# A nanobody against an Arm DNA-binding domain

The target is an Arm DNA-binding domain-containing protein from Sphingomonadaceae.

Target sequence: MLGIVGNLSATTLRGPLAKGRYHDGDGLFLSVTSKGARSWICRVQKNGRRRDIGIDSAKKITLSQARQRAAEIRTLVEAGIDPVLHRKRA

Starting nanobody, numbered sequentially: QVQLQESGGGLVQPGGSLRLSCAASGSGSILDFMGWYRQPPGKQREWVATISKLLYPYYADSVKGRFAISRDNAKNTVYLQMNDLKPEDTAVYYCNAIQNHRHSWGQGTQVTVSS

The two are predicted to dock like this:
């Protein structure tokens, strides 16, 4: 059986997508605006609170990179850290 | 196991800068995360900043824009550049590492920001 780690694929992402949220799993999703802008977002939950943490634009990072960053964010949240992405390194 | 040693703490006036360093030993691989926590007088230890082995930094809101975390994976060393220091930044700063979801801690270094 093929192991599918997430619901999205590079093929799906190369095609057109209507406005909406496209979930890959484990809280990672692609947000598509009405103007077609695509952003990776990681939804996390701890202690009953749900947060959407922006990762980056899908123009800048790939699905594989977004999965890596989402896994990092989940690990930090599980470790008791509430990560906030900054704009750029100081 | 993993051992962490901080350096660079001290006394500084408000508006000043300090650079903390922390070297890790006892690990055979690059640590998943390295970072800093602090414990202000009479308060609970709080997270400050963390940087992944892919060099992606994460900051607490209270230090964003004033502190810069970096790491040298070849030396297993993490750095915290602290600028525009304020009295509320006074704390014992602890080096932290996360490997396979387990925390390791340094002994701490005192940072005092006082006029």
């Amino acid at each position: 059986m093929l192991g599918i780690v997430g619901n999205l694929s590079a093929t799906t992402l190369r095609g057109p997508l209507a406005k909406g949220r496209y979930h890959d799993g484990d809280g990672l999703f692609l947000s598509v605006t009405s103007k077609g802008a695509r952003s990776w977002i990681c939804r996390v939950q701890k202690n009953g609170r749900r947060r959407d943490i922006g990762i980056d634009s899908a123009k800048k990072i790939t699905l594989s990179q977004a999965r890596q960053r989402a896994a990092e964010i989940r690990t930090l949240v599980e470790a008791g850290i509430d990560p906030v992405l900054h704009r750029k390194r100081a | 196991q993993v051992q962490l040693q901080e350096s660079g703490g001290g006394l500084v006036q408000p508006g000043g800068s300090l650079r903390l360093s922390c070297a890790a030993s006892g690990s055979g691989s690059i640590l998943d995360f390295m970072g800093w926590y602090r414990q202000p007088p009479g308060k609970q230890r709080e997270w400050v900043a963390t940087i992944s082995k892919l060099l992606y930094p994460y900051y607490a809101d209270s230090v964003k824009g004033r502190f810069a975390i970096s790491r040298d994976n070849a030396k297993n060393t993490v750095y915290l550049q602290m600028n525009d220091l304020k009295p509320e930044d006074t704390a014992v700063y602890y080096c932290n590492a996360i490997q396979n979801h387990r925390h390791s801690w340094g002994q701490g270094t005192q940072v005092t920001v006082s006029s």

All structures and binding effects here are computational predictions, not experimental measurements.

## The CDR loops and the target's helix

The first mutant has aspartate in place of Thr50 and proline in place of Tyr58, and is predicted to bind far worse. No reliable pose emerges. The binder's Tyr58 hydrogen-bonds to the target's Glu72 and packs against its Leu76, Pro83 and Leu85, while Thr50 grazes Leu76 and Ile81. Losing the ring and putting a charge near hydrophobic residues could each be costly.

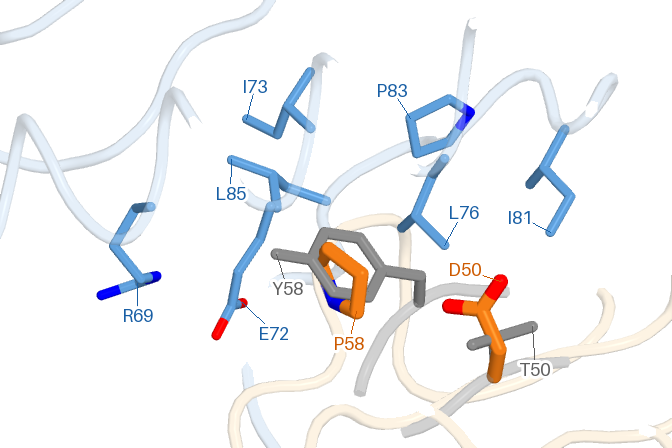
Aspartate 50 and proline 58 laid onto the earlier pose near the target's Glu72, Leu76 and Ile81, with old side chains gray, new ones orange and target residues blue. Throughout, dashed lines are the polar contacts of just the one model drawn; the text counts only contacts that most of the models share.

With leucine in place of Tyr59, the predicted effect is neutral. The tyrosine rests against the target's His86 and the leucine makes no lasting contact, so this packing seems dispensable. The starting design remains the baseline.

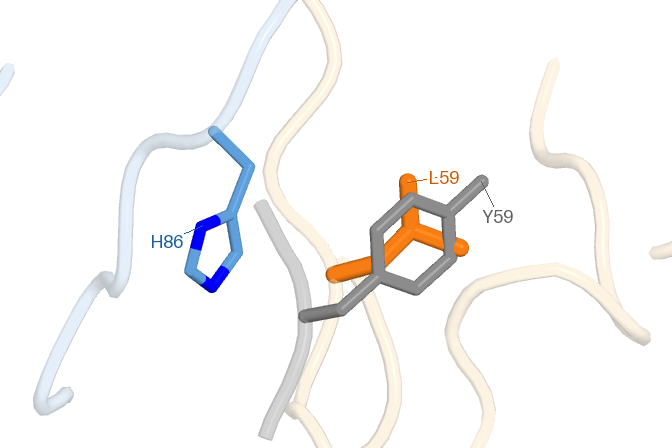
Leucine in place of Tyr59, beside the target's His86.

Arginine in place of Phe33, together with isoleucine in place of His103, is computed to be very unfavorable. The mutant has no dependable pose. Phe33 covers the target's Glu72, Thr75 and Leu76, and His103 hydrogen-bonds to the backbone of the target's Ala79. Arginine replaces a flat hydrophobic face with a flexible charge, and isoleucine's side chain cannot hydrogen-bond; either could be responsible.

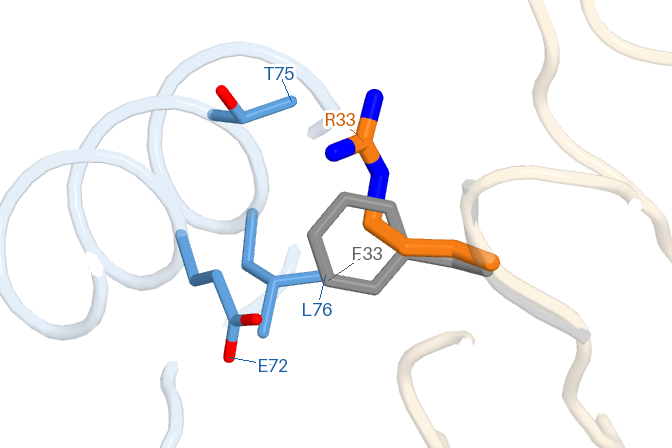
Arginine in place of Phe33, laid onto the earlier pose by the target's Glu72, Thr75 and Leu76.

## CDR2 backbone and side chains

With isoleucine in place of Pro57, the modelled interface improves, and this mutant becomes the baseline. Proline makes no steady contact, whereas isoleucine forms backbone hydrogen bonds with the target's His86 and Arg87 and packs against Arg87. Proline lacks a backbone NH, so replacing it probably lets the chains pair like β-strands. The binder's Tyr59 and Lys64 also gain hydrogen bonds to His86, and Tyr58 reaches the target's Val84.

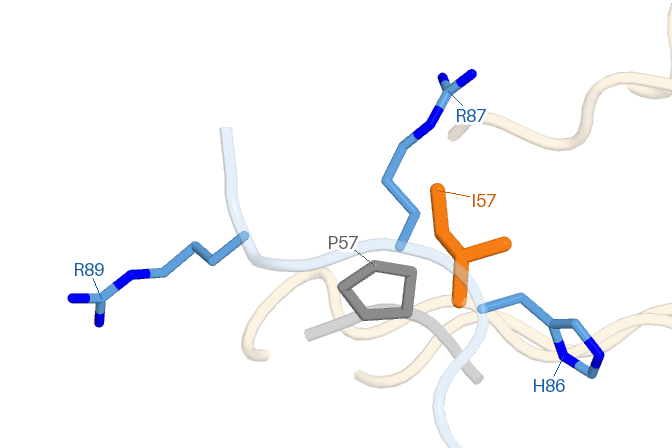
Isoleucine in place of Pro57, alongside the target's His86, Arg87 and Arg89.

Leucine in place of Tyr56, combined with phenylalanine in place of Tyr58, is expected to hurt. Position 56 keeps the target's Arg69 but loses Leu85. Position 58, which in this baseline hydrogen-bonds to Arg69, loses that bond along with its packing on the target's Val84 and Leu85. The pose shifts, and the binder's Ile57 and Tyr59 each lose a backbone hydrogen bond. The tyrosines may hold CDR2 in register, though their contributions cannot be separated here.

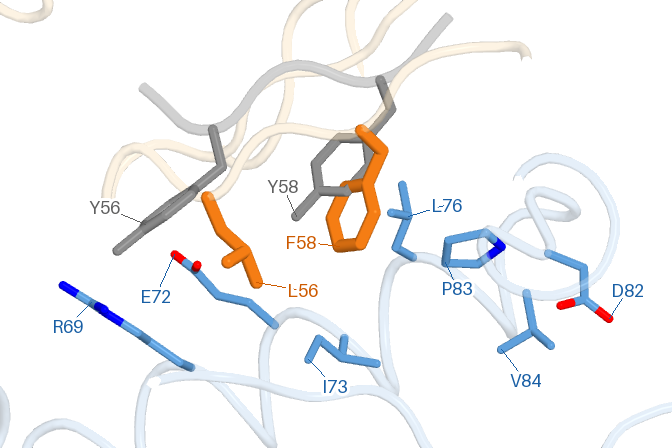
Leucine 56 and phenylalanine 58, near the target's Arg69, Leu76, Pro83 and Val84.

A mutant with tyrosine in place of Leu54 and leucine in place of Tyr59 is predicted to bind better, and both substitutions are carried forward. Tyr54 keeps leucine's packing on the target's Glu72, and adds packing and a hydrogen bond to Gln68. Leu59 still touches the target's His86, without the backbone bond. The binder's Leu55 gains a backbone bond and packing with the target's Arg89, and Ile57 now packs on His86, while Ser52 and Lys64 lose their hydrogen bonds. Since Leu59 alone was neutral earlier, Tyr54 is the likelier contributor, but it is not tested alone.

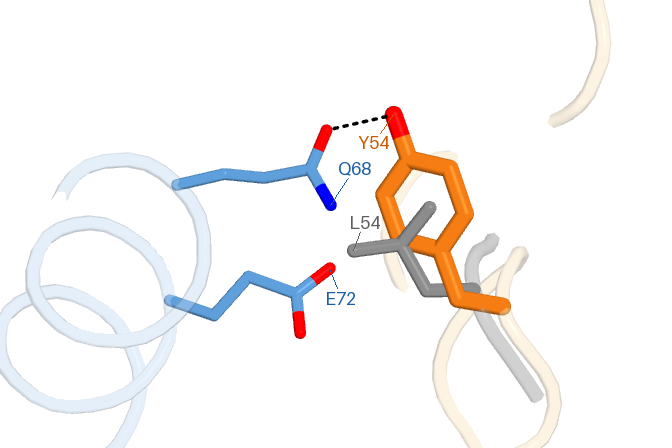
Tyrosine in place of Leu54, by the target's Gln68 and Glu72.

## CDR3 and the target's Ala79

The predicted effect of tyrosine in place of His103 is positive, giving a new baseline. By now the histidine only brushes the target's Ala79, while tyrosine packs against it, perhaps because the longer side chain reaches alanine's methyl group more easily. The binder's Ser52 also regains its hydrogen bond to the target's Glu72.

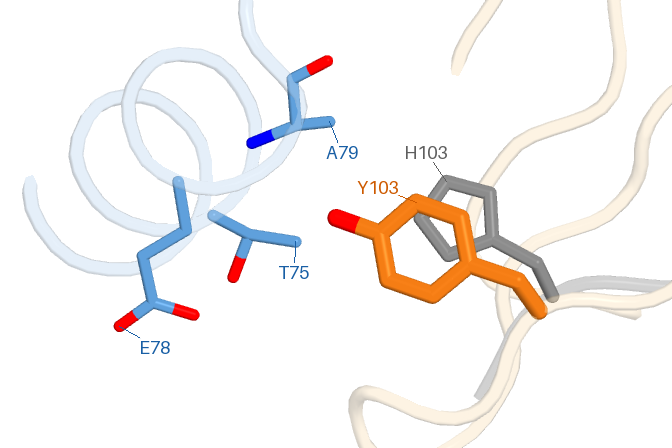
Tyrosine in place of His103, near the target's Thr75, Glu78 and Ala79.

The modelled interface deteriorates with glycine in place of Ser52 and glutamate in place of Tyr103. Glycine has no hydroxyl to offer the target's Glu72, and glutamate scarcely reaches the target's Ala79. Either loss might explain the result, as might a negative charge near the target's Glu78.

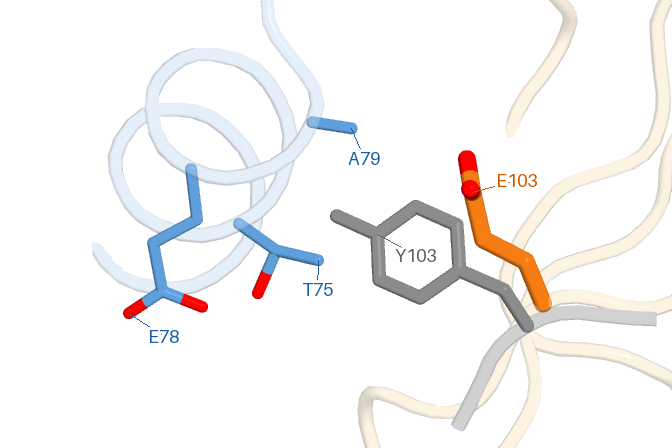
Glutamate in place of Tyr103, near the target's Thr75, Glu78 and Ala79.

Tryptophan in place of Tyr103 is expected to hurt badly. It still packs on the target's Ala79, but the binder's Leu55 loses its backbone bond to the target's Arg89. The bulkier ring may nudge the whole nanobody, although the contacts do not fully explain so large an effect.

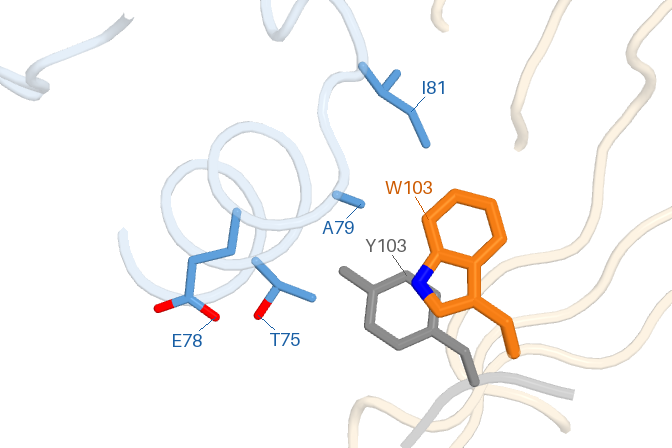
Tryptophan in place of Tyr103, near the target's Glu78, Ala79 and Ile81.

## CDR2 and CDR3 along the target's helix and tail

Valine in place of Ile57 is computed to be strongly unfavorable. Isoleucine packs against the target's His86, Arg87 and Arg89 and pairs with the backbone of the first two. Valine, one carbon shorter, keeps only its packing and bond with His86. A backbone NH is apparently not enough without a side chain that fits.

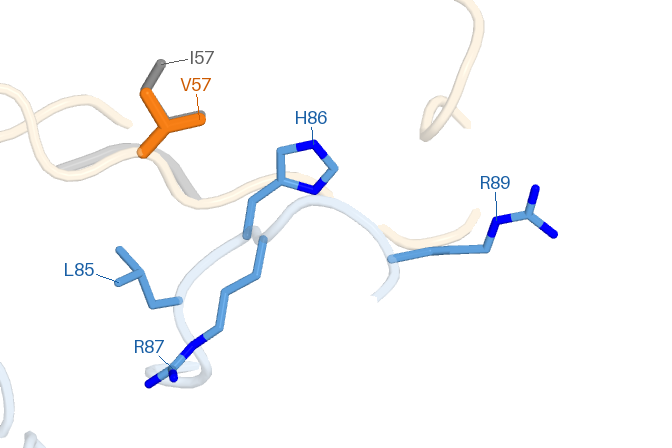
Valine in place of Ile57, alongside the target's His86, Arg87 and Arg89.

With threonine in place of Tyr56, the nanobody is predicted to bind much worse. No trustworthy pose is found. The tyrosine lies against the target's Arg69, Leu85 and Lys88, where an aromatic ring suits both leucine and the long stems of basic side chains. Threonine is probably too short to span them.

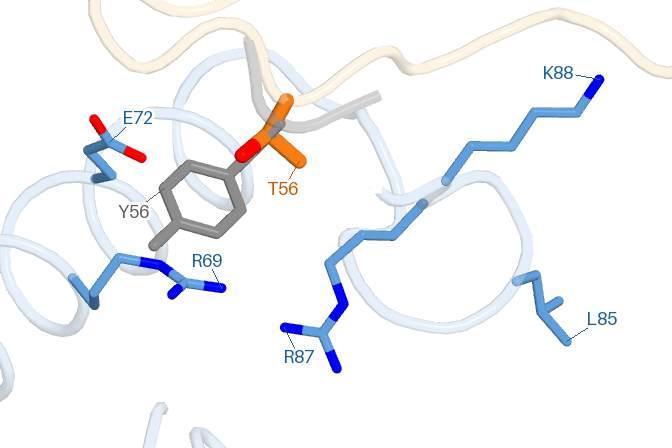
Threonine in place of Tyr56, among the target's Arg69, Leu85 and Lys88.

Phenylalanine in place of Tyr103 has a negative predicted effect. Both rings pack on the target's Ala79, so the contacts leave the difference unexplained. The hydroxyl appears to matter, though no hydrogen bond to the target is seen for it.

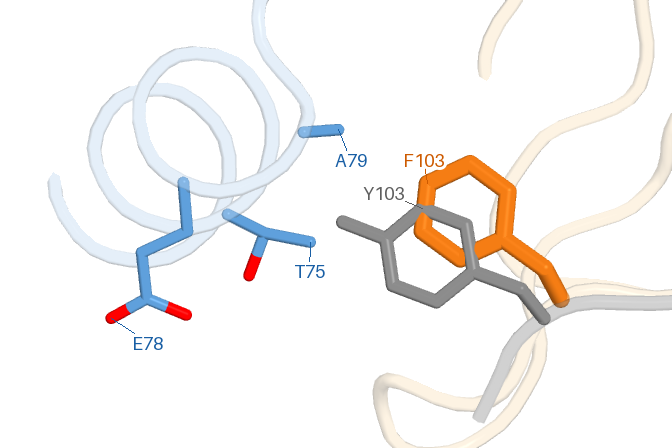
Phenylalanine in place of Tyr103, near the target's Thr75, Glu78 and Ala79.

For tyrosine in place of Ile57, the modelled interface deteriorates sharply. The ring packs against the same three target residues, but the backbone bond to the target's Arg87 disappears. With valine too small and tyrosine perhaps too large, the pairing seems to need isoleucine's size and shape.

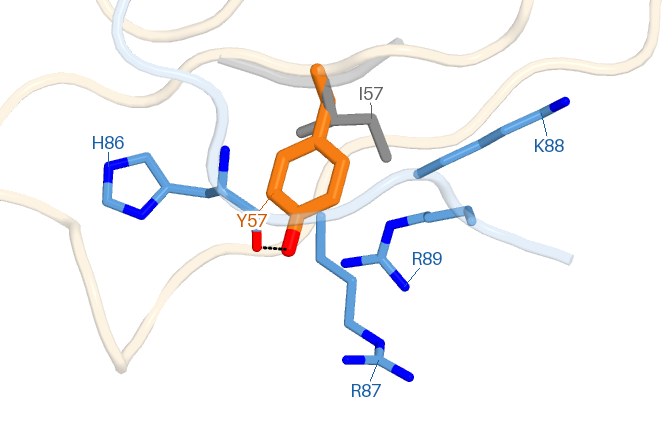
Tyrosine in place of Ile57, alongside the target's His86, Arg87, Lys88 and Arg89.

Phenylalanine in place of Ser52 is computed to be highly unfavorable. The mutant finds no convincing pose. Serine's hydroxyl bonds to the target's Glu72; phenylalanine cannot, and probably crowds the helix as well.

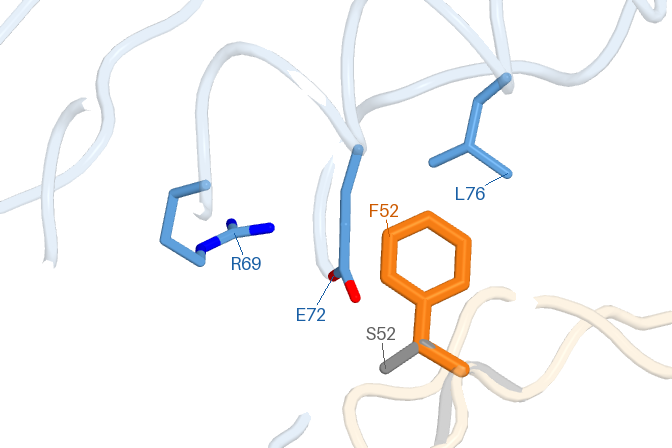
Phenylalanine in place of Ser52, laid onto the earlier pose near the target's Arg69, Glu72 and Leu76.

Isoleucine in place of Tyr56 is expected to hurt greatly. Again the pose is uncertain. Hydrophobicity alone seems insufficient to replace the ring across the target's Arg69, Leu85 and Lys88, consistent with the earlier leucine and threonine mutants.

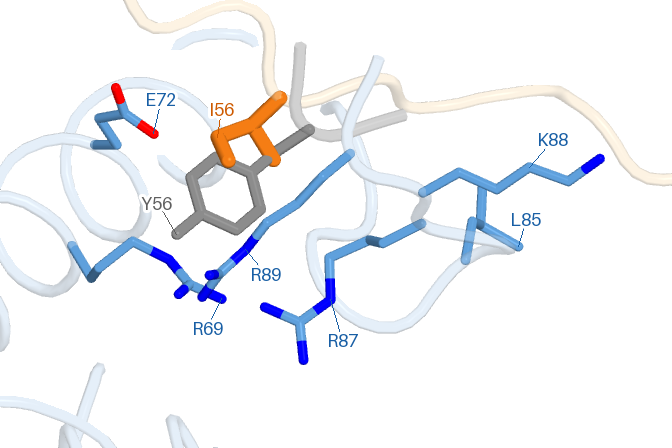
Isoleucine in place of Tyr56, among the target's Arg69, Leu85 and Lys88.

With glutamate in place of Tyr54, the predicted effect is strongly negative. No clear pose remains. The substitution removes the ring that packs on the target's Gln68 and Glu72, and brings a carboxylate close to Glu72, where repulsion is likely.

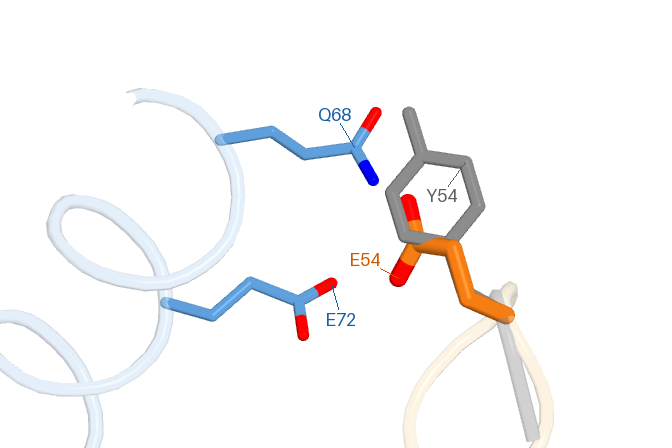
Glutamate in place of Tyr54, laid onto the earlier pose by the target's Gln68 and Glu72.

## The whole interface

The best design carries Tyr54, Ile57, Leu59 and Tyr103. It has a confidently modelled interface and is predicted to bind far better than the starting nanobody.

Final sequence: QVQLQESGGGLVQPGGSLRLSCAASGSGSILDFMGWYRQPPGKQREWVATISKYLYIYLADSVKGRFAISRDNAKNTVYLQMNDLKPEDTAVYYCNAIQNHRYSWGQGTQVTVSS

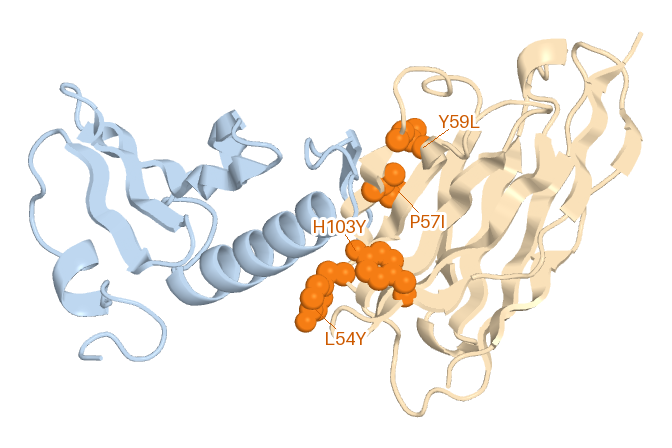
The final complex, with the target pale blue, the binder pale orange and the substituted side chains as orange spheres.

The predictions favor a binder that pairs with the target's tail while covering its helix. Binder positions 55 and 57 form backbone bonds to the target's His86, Arg87 and Arg89, with isoleucine preferred at 57 over proline, valine and tyrosine. Tyrosine at 56 bridges the target's Arg69, Leu85 and Lys88, and tyrosine at 58 bonds to Arg69 while covering the hydrophobic patch around Leu76 and Pro83.

Along the helix, the predictions favor the binder's small, polar Ser52 at Glu72, Tyr54 at Gln68 and Tyr103 at Ala79. The binder's Phe33 also packs here, though it is never varied alone, and position 59 accepts tyrosine or leucine. They argue against bulk at 52, negative charge at 54, smaller nonaromatic side chains at 56, and phenylalanine or tryptophan at 103.